# Designing a minibinder against a Roadblock/LAMTOR2 domain protein

The target is a Roadblock/LAMTOR2 domain-containing protein from the nematode Bursaphelenchus, and the sequence used may be just one domain of it.

Target sequence: MRIVESLENVIKLIPEIQSILIVDRDGVPVAGAGEEGRNRPQLTAAYATALEQANRLNIGEQESWVFQYEASQLVVLHSSPFAIFIMATPNANTGLLRQLRERLQPLLKECQLTIAEAQGTA

Starting design, a 94-residue minibinder: SAEIRRVGRKYALLGVAVALEQFFASGDAKLIVLPEFRKDGVKIDVEIRIVRDKDGIIDVDTYVWLDDSEEPDVRIAFKGLTLKEAKALAKALQ

Predicted complex (target, then binder):
């Protein structure tokens, strides 16, 4: 199944999700679904910087950050070398969104393999 | 303890940078609670509040508690910001 199709299926299963964006360690988009796949380079770059700085604090691995806004929530899931940005309605089940970190591991492995194959054939 | 306060402050400011970038994209903010953690056995909790009034003025309030203290051990406030100033703040914190 194509990576984007898998992400679209997640949105179908959890309709409160508005978009999902997978980025690499520098915040560069790898794959996305929903909201027409529009990325947010300022947001993803800021997160990449914040995560690097947080890791230097020796405070343990940060698996997720949850930002609850009045009209939305943003859940950022960290699973090196990737991060997953989930934009959802404020009433979305935050615990369910955080569980996507483990549920999406096979997809992240596929992303990593696809990137490795492209670099090896280049 | 001074080092733990410094770690808490830095963590909070990293959270502010990310929270502001999402605020600029969405136009909406409220109460943000960062994941708690422990440093040298001390529990650190961070809350960030971003509000925009009817005139477009932005306030960012950040609070850090150590070991469930009654009062915040660190408070960082950026009051009366225009959108341009808030964007400059977010950039400076990155």
């Amino acid at each position: 199944m194509r990576i984007v199709e898998s992400l679209e299926n997640v949105i179908k299963l959890i309709p409160e999700i508005q978009s999902i964006l997978i980025v690499d360690r520098d915040g560069v988009p790898v794959a996305g679904a929903g909201e027409e796949g529009r990325n947010r380079p300022q947001l993803t770059a800021a997160y990449a910087t914040a995560l690097e700085q947080a890791n230097r604090l020796n405070i343990g691995e940060q698996e997720s950050w949850v930002f609850q806004y009045e009209a939305s929530q943003l859940v950022v899931l960290h699973s090196s070398p990737f991060a997953i940005f989930i934009m959802a309605t404020p009433n979305a089940n935050t615990g369910l969104l955080r569980q996507l970190r483990e549920r999406l591991q096979p997809l992240l492995k596929e992303c990593q393999l696809t990137i490795a194959e492209a670099q090896g054939t280049a | 303890s001074a080092e733990i306060r410094r770690v808490g402050r830095k963590y909070a400011l990293l959270g502010v940078a990310v929270a502001l970038e999402q605020f600029f994209a969405s136009g909406d903010a409220k109460l943000i609670v960062l994941p708690e953690f422990r440093k040298d056995g001390v529990k650190i909790d961070v809350e960030i509040r971003i509000v925009r009034d009817k005139d477009g003025i932005i306030d960012v309030d950040t609070y850090v508690w150590l070991d469930d203290s009654e009062e915040p051990d660190v408070r960082i406030a950026f009051k009366g910001l225009t959108l341009k100033e808030a964007k400059a703040l977010a950039k400076a914190l990155q």

The target's site includes a helix carrying A50, A54 and L57, a loop containing I59, and a strand from E61 to Q68 followed by Y69 and E70. The starting binder faces it with its first helix and first strand.

All structures and binding outcomes here are computed predictions, and none is measured in an experiment. Each trial makes replacements in the best binder so far, called the reference, and is compared with it.

## Trial 1

Q: What does V18I/D28E do to the starting design?

A: The pair is computed to be unfavorable, and the reference stays. In the binder's helix, V18 rests against target W65 and F67, while loop residue D28 lies near the like-charged target E70. The replacements add bulk and keep the negative charge. The variant cannot be placed reliably on the target, so its contacts are unknown and neither change can be singled out.

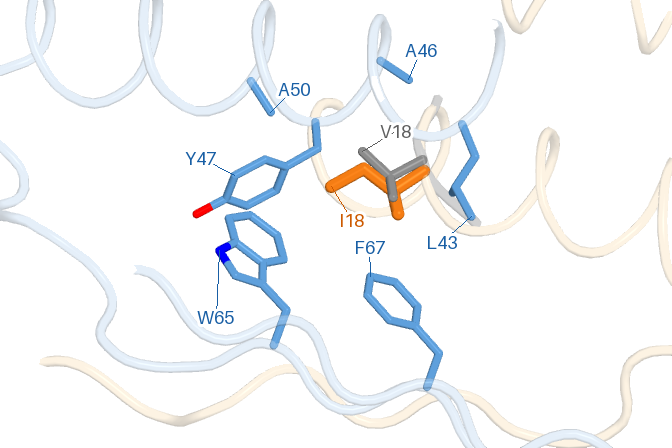
V18I near target A50, W65 and F67, with the old side chain gray, the new one orange and target residues blue. Here and below, any dashes link polar atoms that lie close in one sampled model; the text follows the consensus of the predictions, so the two can differ.

## Trial 2

Q: How does E21Y, in the binder's helix, fare?

A: Predicted binding is weaker, so it is dropped. Binder E21 lies against target Q42, L43 and A46. A rigid ring may fit there less easily than a flexible glutamate, but the variant has no dependable pose to show this.

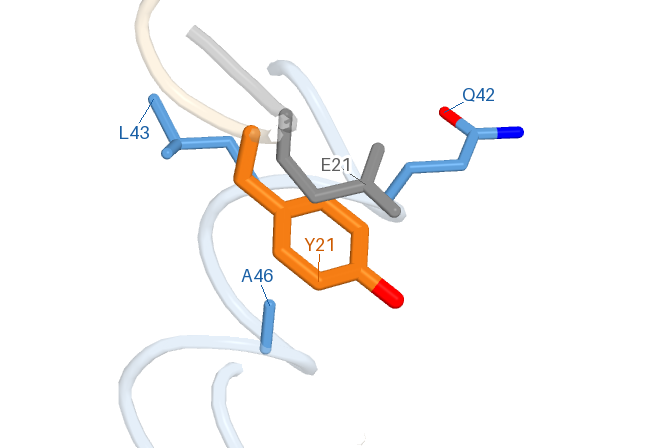
E21Y, laid onto the earlier design's pose, beside target Q42, L43 and A46.

## Trial 3

Q: What is the effect of R38K/K39R/D67N?

A: The set is predicted to improve binding and becomes the reference. On the binder's strand, R39 hydrogen bonds to the backbone of target L57, just as K39 does. Binder positions 38 and 67 have no lasting contact with the target before or after. These contacts do not explain the gain.

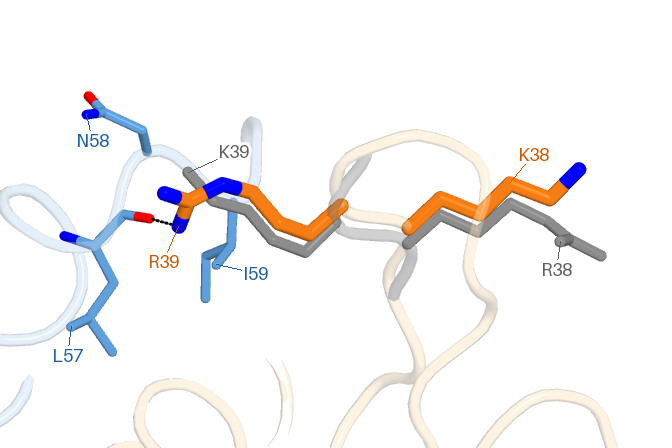
K39R and R38K with target L57, N58 and I59.

## Trial 4

Q: What follows from A29S/R39G?

A: Predicted binding is much stronger, and both replacements are carried forward. In the binder's loop, A29 leans on target Y69, whereas S29 hydrogen bonds to target E70, using its backbone as well. G39 gives up the bond to target L57 and only grazes I59 and G60.

The binder's strand also rearranges. Its I32 leaves target F67 and Y69 and pairs backbone to backbone with Q68, while its L31 and V33 settle on target Y69 and F67, respectively. Better pairing of the two strands plausibly underlies the gain, though the credit cannot be divided between the replacements.

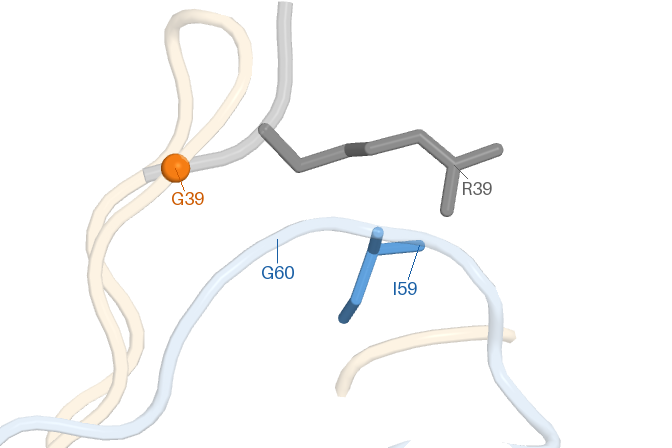
R39G near target I59 and G60, with the old binder laid onto the new pose.

## Trial 5

Q: What does V18I do on its own?

A: It is predicted to diminish binding sharply and is discarded. Binder V18 sits among target A50, W65 and F67. Isoleucine keeps these neighbors and also reaches target Y47. More contact need not mean a better fit: the extra carbon may crowd a space that valine already fills.

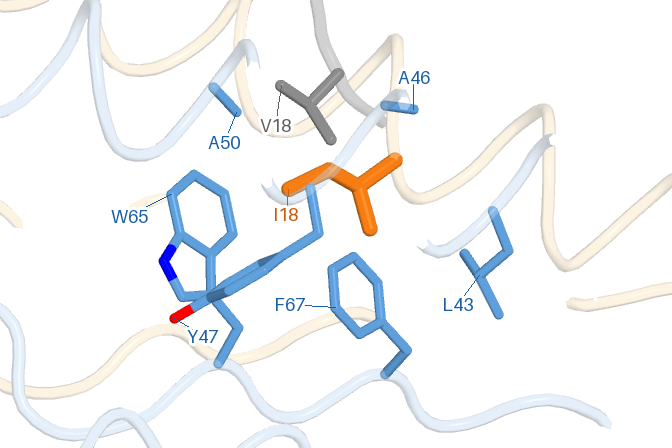
V18I among target Y47, A50, W65 and F67.

## Trial 6

Q: How does A25S/L31W compare with the reference?

A: It is inferior by the score and is not kept. Binder L31 lies on the rings of target F67 and Y69, but W31 loses that packing and merely brushes Q68. In the binder's helix, A25 has no regular partner, and S25 only skims target R40. Tryptophan may be too large for leucine's place, although this pair does not isolate it.

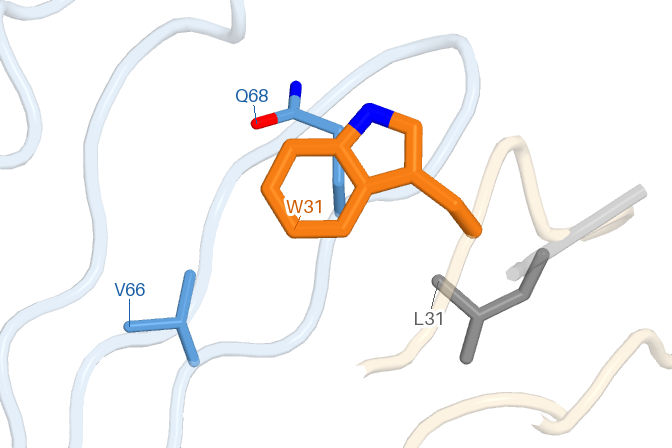
L31W near target V66 and Q68, with the old binder laid onto the new pose.

## Trial 7

Q: What happens with V18D/I32M?

A: The pair is computed to be highly unfavorable, and the reference stands. No trustworthy pose emerges. Aspartate at binder position 18 would put a charge among the nonpolar target A50, W65 and F67, which is usually costly. Methionine at 32 also removes a beta-branched side chain, a shape that favors strands, where the binder pairs with target Q68. Either could contribute.

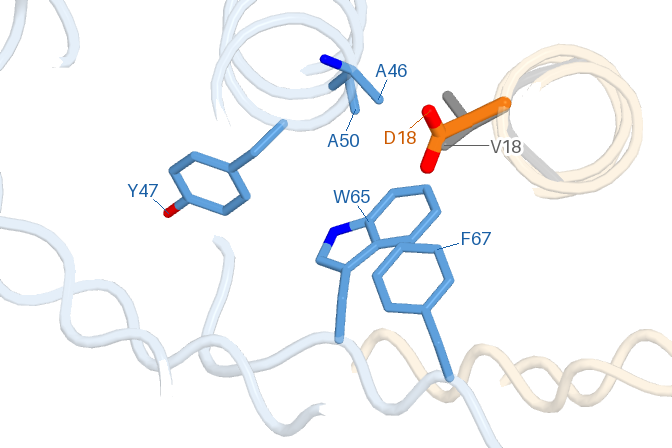
V18D, laid onto the earlier design's pose, with target A50, W65 and F67.

## Trial 8

Q: What comes of L31H/V33M/E36Y, all on the binder's strand?

A: Predicted binding is essentially unchanged, so the reference stays. Binder H31 loses leucine's contact with target F67 but lies against Y69 and hydrogen bonds to it. M33 covers target W65 and F67, as valine does. Y36 trades glutamate's salt bridge to target R98 and side-chain bond to S64 for packing on V66 and R98. Its backbone still pairs with target E63 and S64, which may be why the exchange is tolerated.

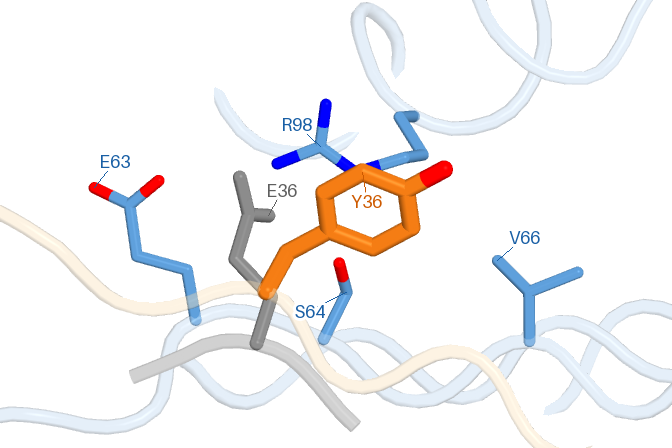
E36Y with target E63, S64, V66 and R98.

## Trial 9

Q: How does the binder respond to K10A/E36D/K38D?

A: These replacements are predicted to impair binding severely, and none is kept. Binder A10 touches target L57, as lysine does. The shorter D36 retains backbone pairing with target S64 but loses its hold on E63 and the salt bridge to R98. Binder K38 lies against target E63, so D38 puts two negative charges close together. Repulsion and reduced strand pairing are both plausible causes.

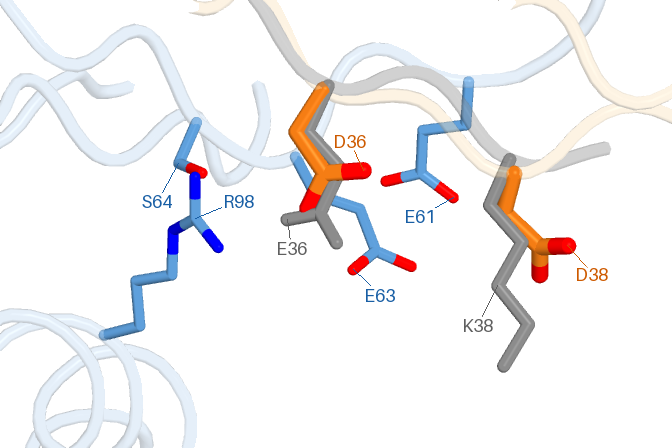
E36D and K38D with target E61, E63, S64 and R98.

## Trial 10

Q: What does I32L/K38Y do?

A: The variant is far inferior by the score and is set aside. Binder L32 rests on target Y69 and lacks isoleucine's backbone pairing with Q68. Y38 leaves target E63 and makes only glancing contact with E61 and Q62. Binder E36 also loses target R98, and binder F37 loses target I59 and G60. The strand seems to loosen at both ends, with neither replacement isolated as the cause.

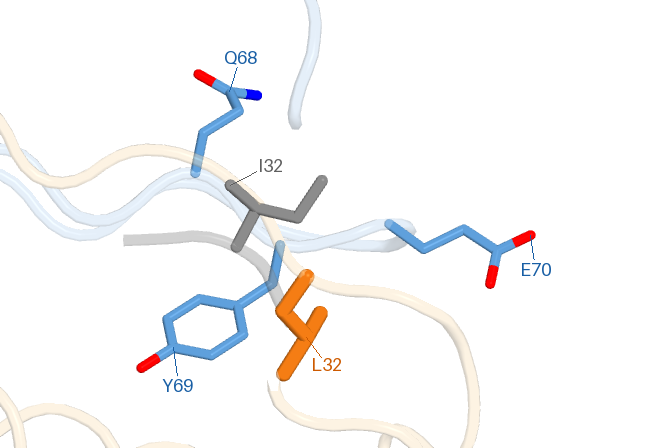
I32L near target Q68, Y69 and E70, with the old binder laid onto the new pose.

## Trial 11

Q: What is the result of Y11A in the binder's helix?

A: It is predicted to boost binding, and this variant becomes the reference. Binder Y11 lies on target A54 and L57, whereas A11 meets I59. Binder K10 and L14 now reach target I59 too, suggesting that removing the ring lets the helix close around that side chain. The gain comes even though binder K10 leaves target L57, L14 leaves A50, and E36 loses its salt bridge to R98.

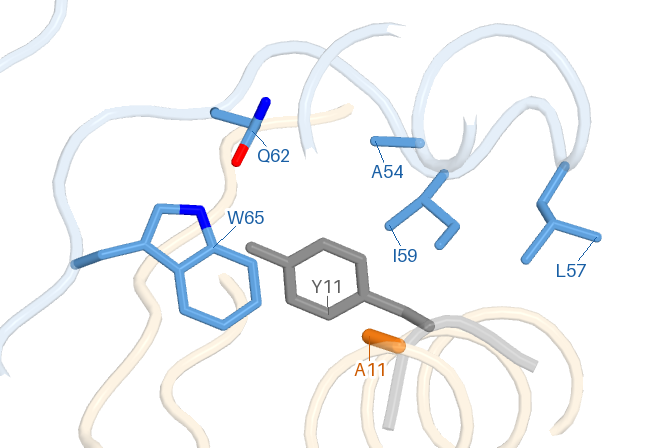
Y11A with target A54, L57, I59 and W65.

## Trial 12

Q: How does K10A/L34E fare?

A: It is computed to be about neutral, and the reference is retained. Binder A10 touches target I59, as K10 does. On the binder's strand, E34 loses leucine's packing on target V66 and its backbone bond to R98, but still pairs with the backbone of V66. Binder E36 regains its salt bridge to target R98, possibly offsetting those losses. At position 34, the backbone may matter more than the side chain.

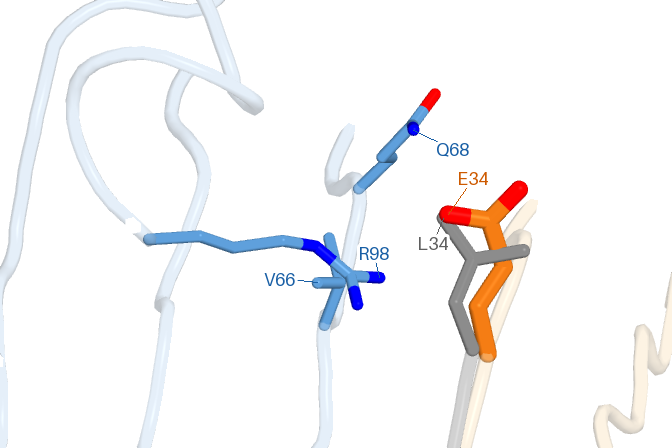
L34E with target V66, Q68 and R98.

## Trial 13

Q: What does L31F do on the binder's strand?

A: This replacement is predicted to impair binding and is not adopted. Leucine and phenylalanine both lie against target F67, Q68 and Y69, so the contacts leave the loss unexplained. Together with the tryptophan variant, it suggests that large rings fit poorly here, while the smaller, polar histidine is tolerated in trial 8.

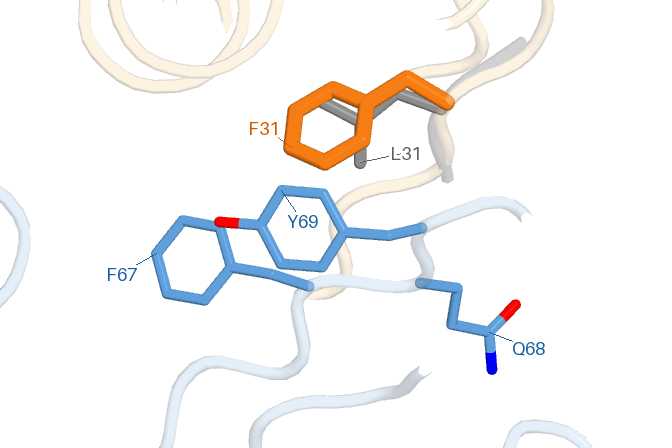
L31F against target F67, Q68 and Y69.

## Trial 14

Q: What follows from I32V/V33E/E36D?

A: Predicted binding is far weaker, and the reference holds. The variant finds no reliable position on the target. Binder V33 covers target W65 and F67, an awkward place for a charged glutamate. The other replacements shorten binder I32, which lies on target Q68, and binder E36, which lies on target E63 and bonds to S64. Burying a charge is a likely cost, but it is not tested alone.

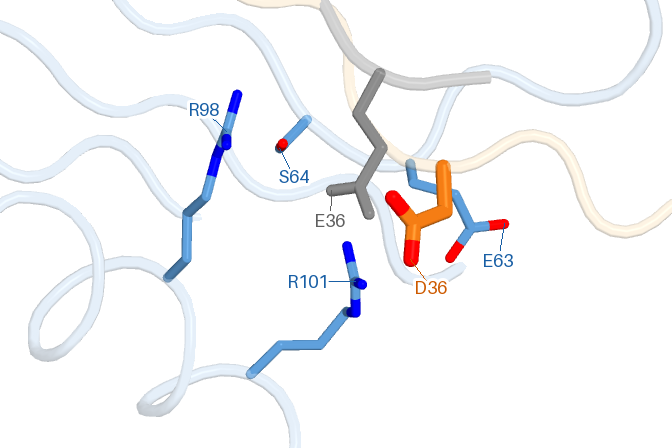
E36D, laid onto the earlier design's pose, with target E63, S64, R98 and R101.

## Trial 15

Q: What is the effect of K10L/S29D/F37L?

A: The variant is roughly level by the score, so nothing is carried forward. Binder L10 keeps the contact with target I59. D29 retains the backbone bond to target E70 but swaps serine's side-chain bond for a like-charge encounter. L37 stays on target I59 and Q62 while losing W65, and binder A11 and L14 lose target I59. The contacts do not show why these losses cost so little.

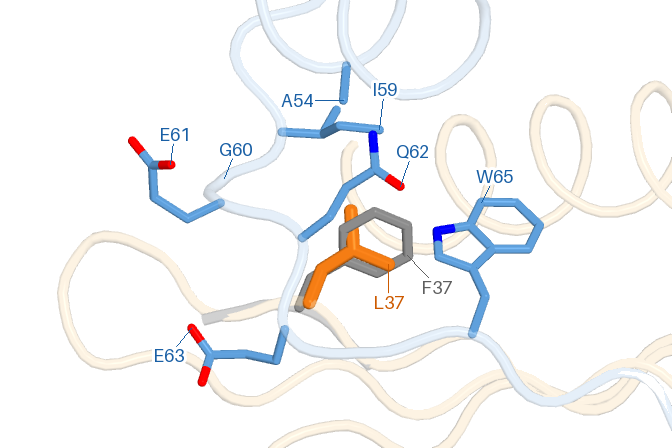
F37L with target I59, Q62 and W65.

## Trial 16

Q: How does V33Q/F37I compare?

A: It is predicted to diminish binding greatly and is rejected, with no dependable pose to inspect. Binder V33 covers target W65 and F67, and binder F37 lies on target I59, Q62 and W65. Glutamine's polar amide may suit the aromatic patch poorly, and isoleucine may not fill the ring's place. Their separate effects are unknown.

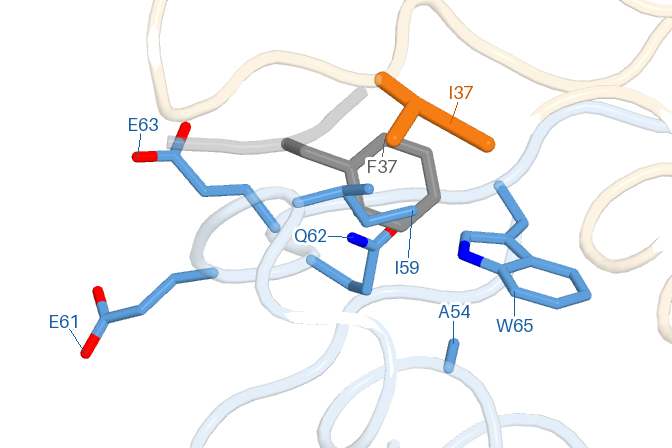
F37I with target I59, Q62 and W65.

## Trial 17

Q: What happens with A11Y/K38R/G39K?

A: The set is computed to be strongly unfavorable, and the reference remains. Binder Y11 adds target W65 to its contact with I59, but the binder shifts, and its V7, K10 and L14 all lose I59. R38 gives up lysine's backbone pairing with target E61 and packing on E63. K39, like glycine, hardly engages the target. The restored ring probably contributes, given trial 11, though the strand replacements may matter too.

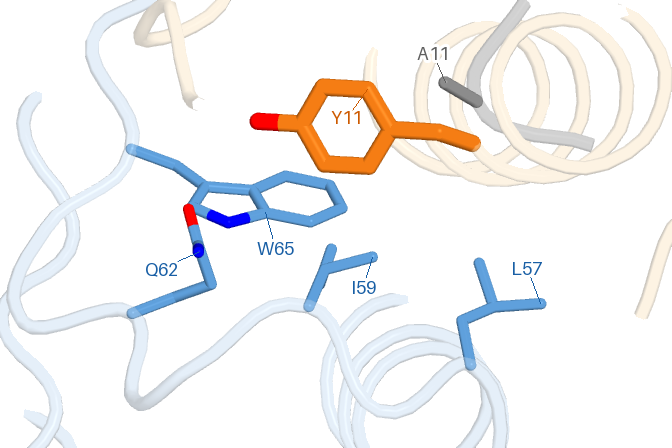
A11Y near target L57, I59, Q62 and W65, with the old binder laid onto the new pose.

## What the predictions favor

The best design overall comes from trial 11 and carries Y11A/A29S/R38K/K39G/D67N relative to the start. Its predicted binding is much stronger than the starting design's, and its interface is modelled with confidence.

Final sequence: SAEIRRVGRKAALLGVAVALEQFFASGDSKLIVLPEFKGDGVKIDVEIRIVRDKDGIIDVDTYVWLNDSEEPDVRIAFKGLTLKEAKALAKALQ

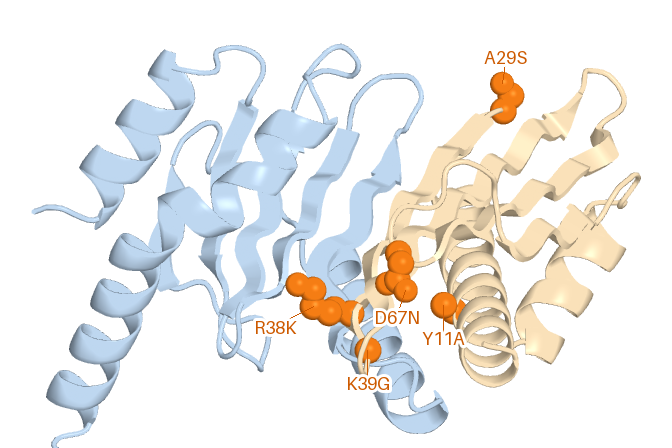
The whole final complex, with the target pale blue, the binder pale orange and side chains that differ from the start as orange spheres.

The predictions favor a binder strand that pairs with the target's strand: binder I32 with Q68, L34 with V66, E36 with E63 and S64, and K38 with E61. Side chains can vary at 34 and 36 when that pairing survives, and the salt bridge to target R98 appears dispensable. Isoleucine at 32, lysine at 38 and glycine at 39 are the best-supported choices, as is serine at 29, next to target E70.

They also favor nonpolar side chains of the right size. Binder V18, L31 and V33 cover the aromatic patch of target W65, F67 and Y69, where binder Q22 adds a hydrogen bond to Y69. Binder V7, K10, A11, L14 and F37 gather around target I59. Position 11 does better small, while 10 accepts alanine or leucine, and 37 leucine, in the combinations tried.

The clearest things to avoid, each tested alone, are isoleucine at binder position 18, phenylalanine at 31, and tyrosine at 11 or, in the starting design, at 21. Combined replacements also argue, less firmly, against charged or polar side chains at 18 and 33, and against aspartate at 36 or 38, near target E63.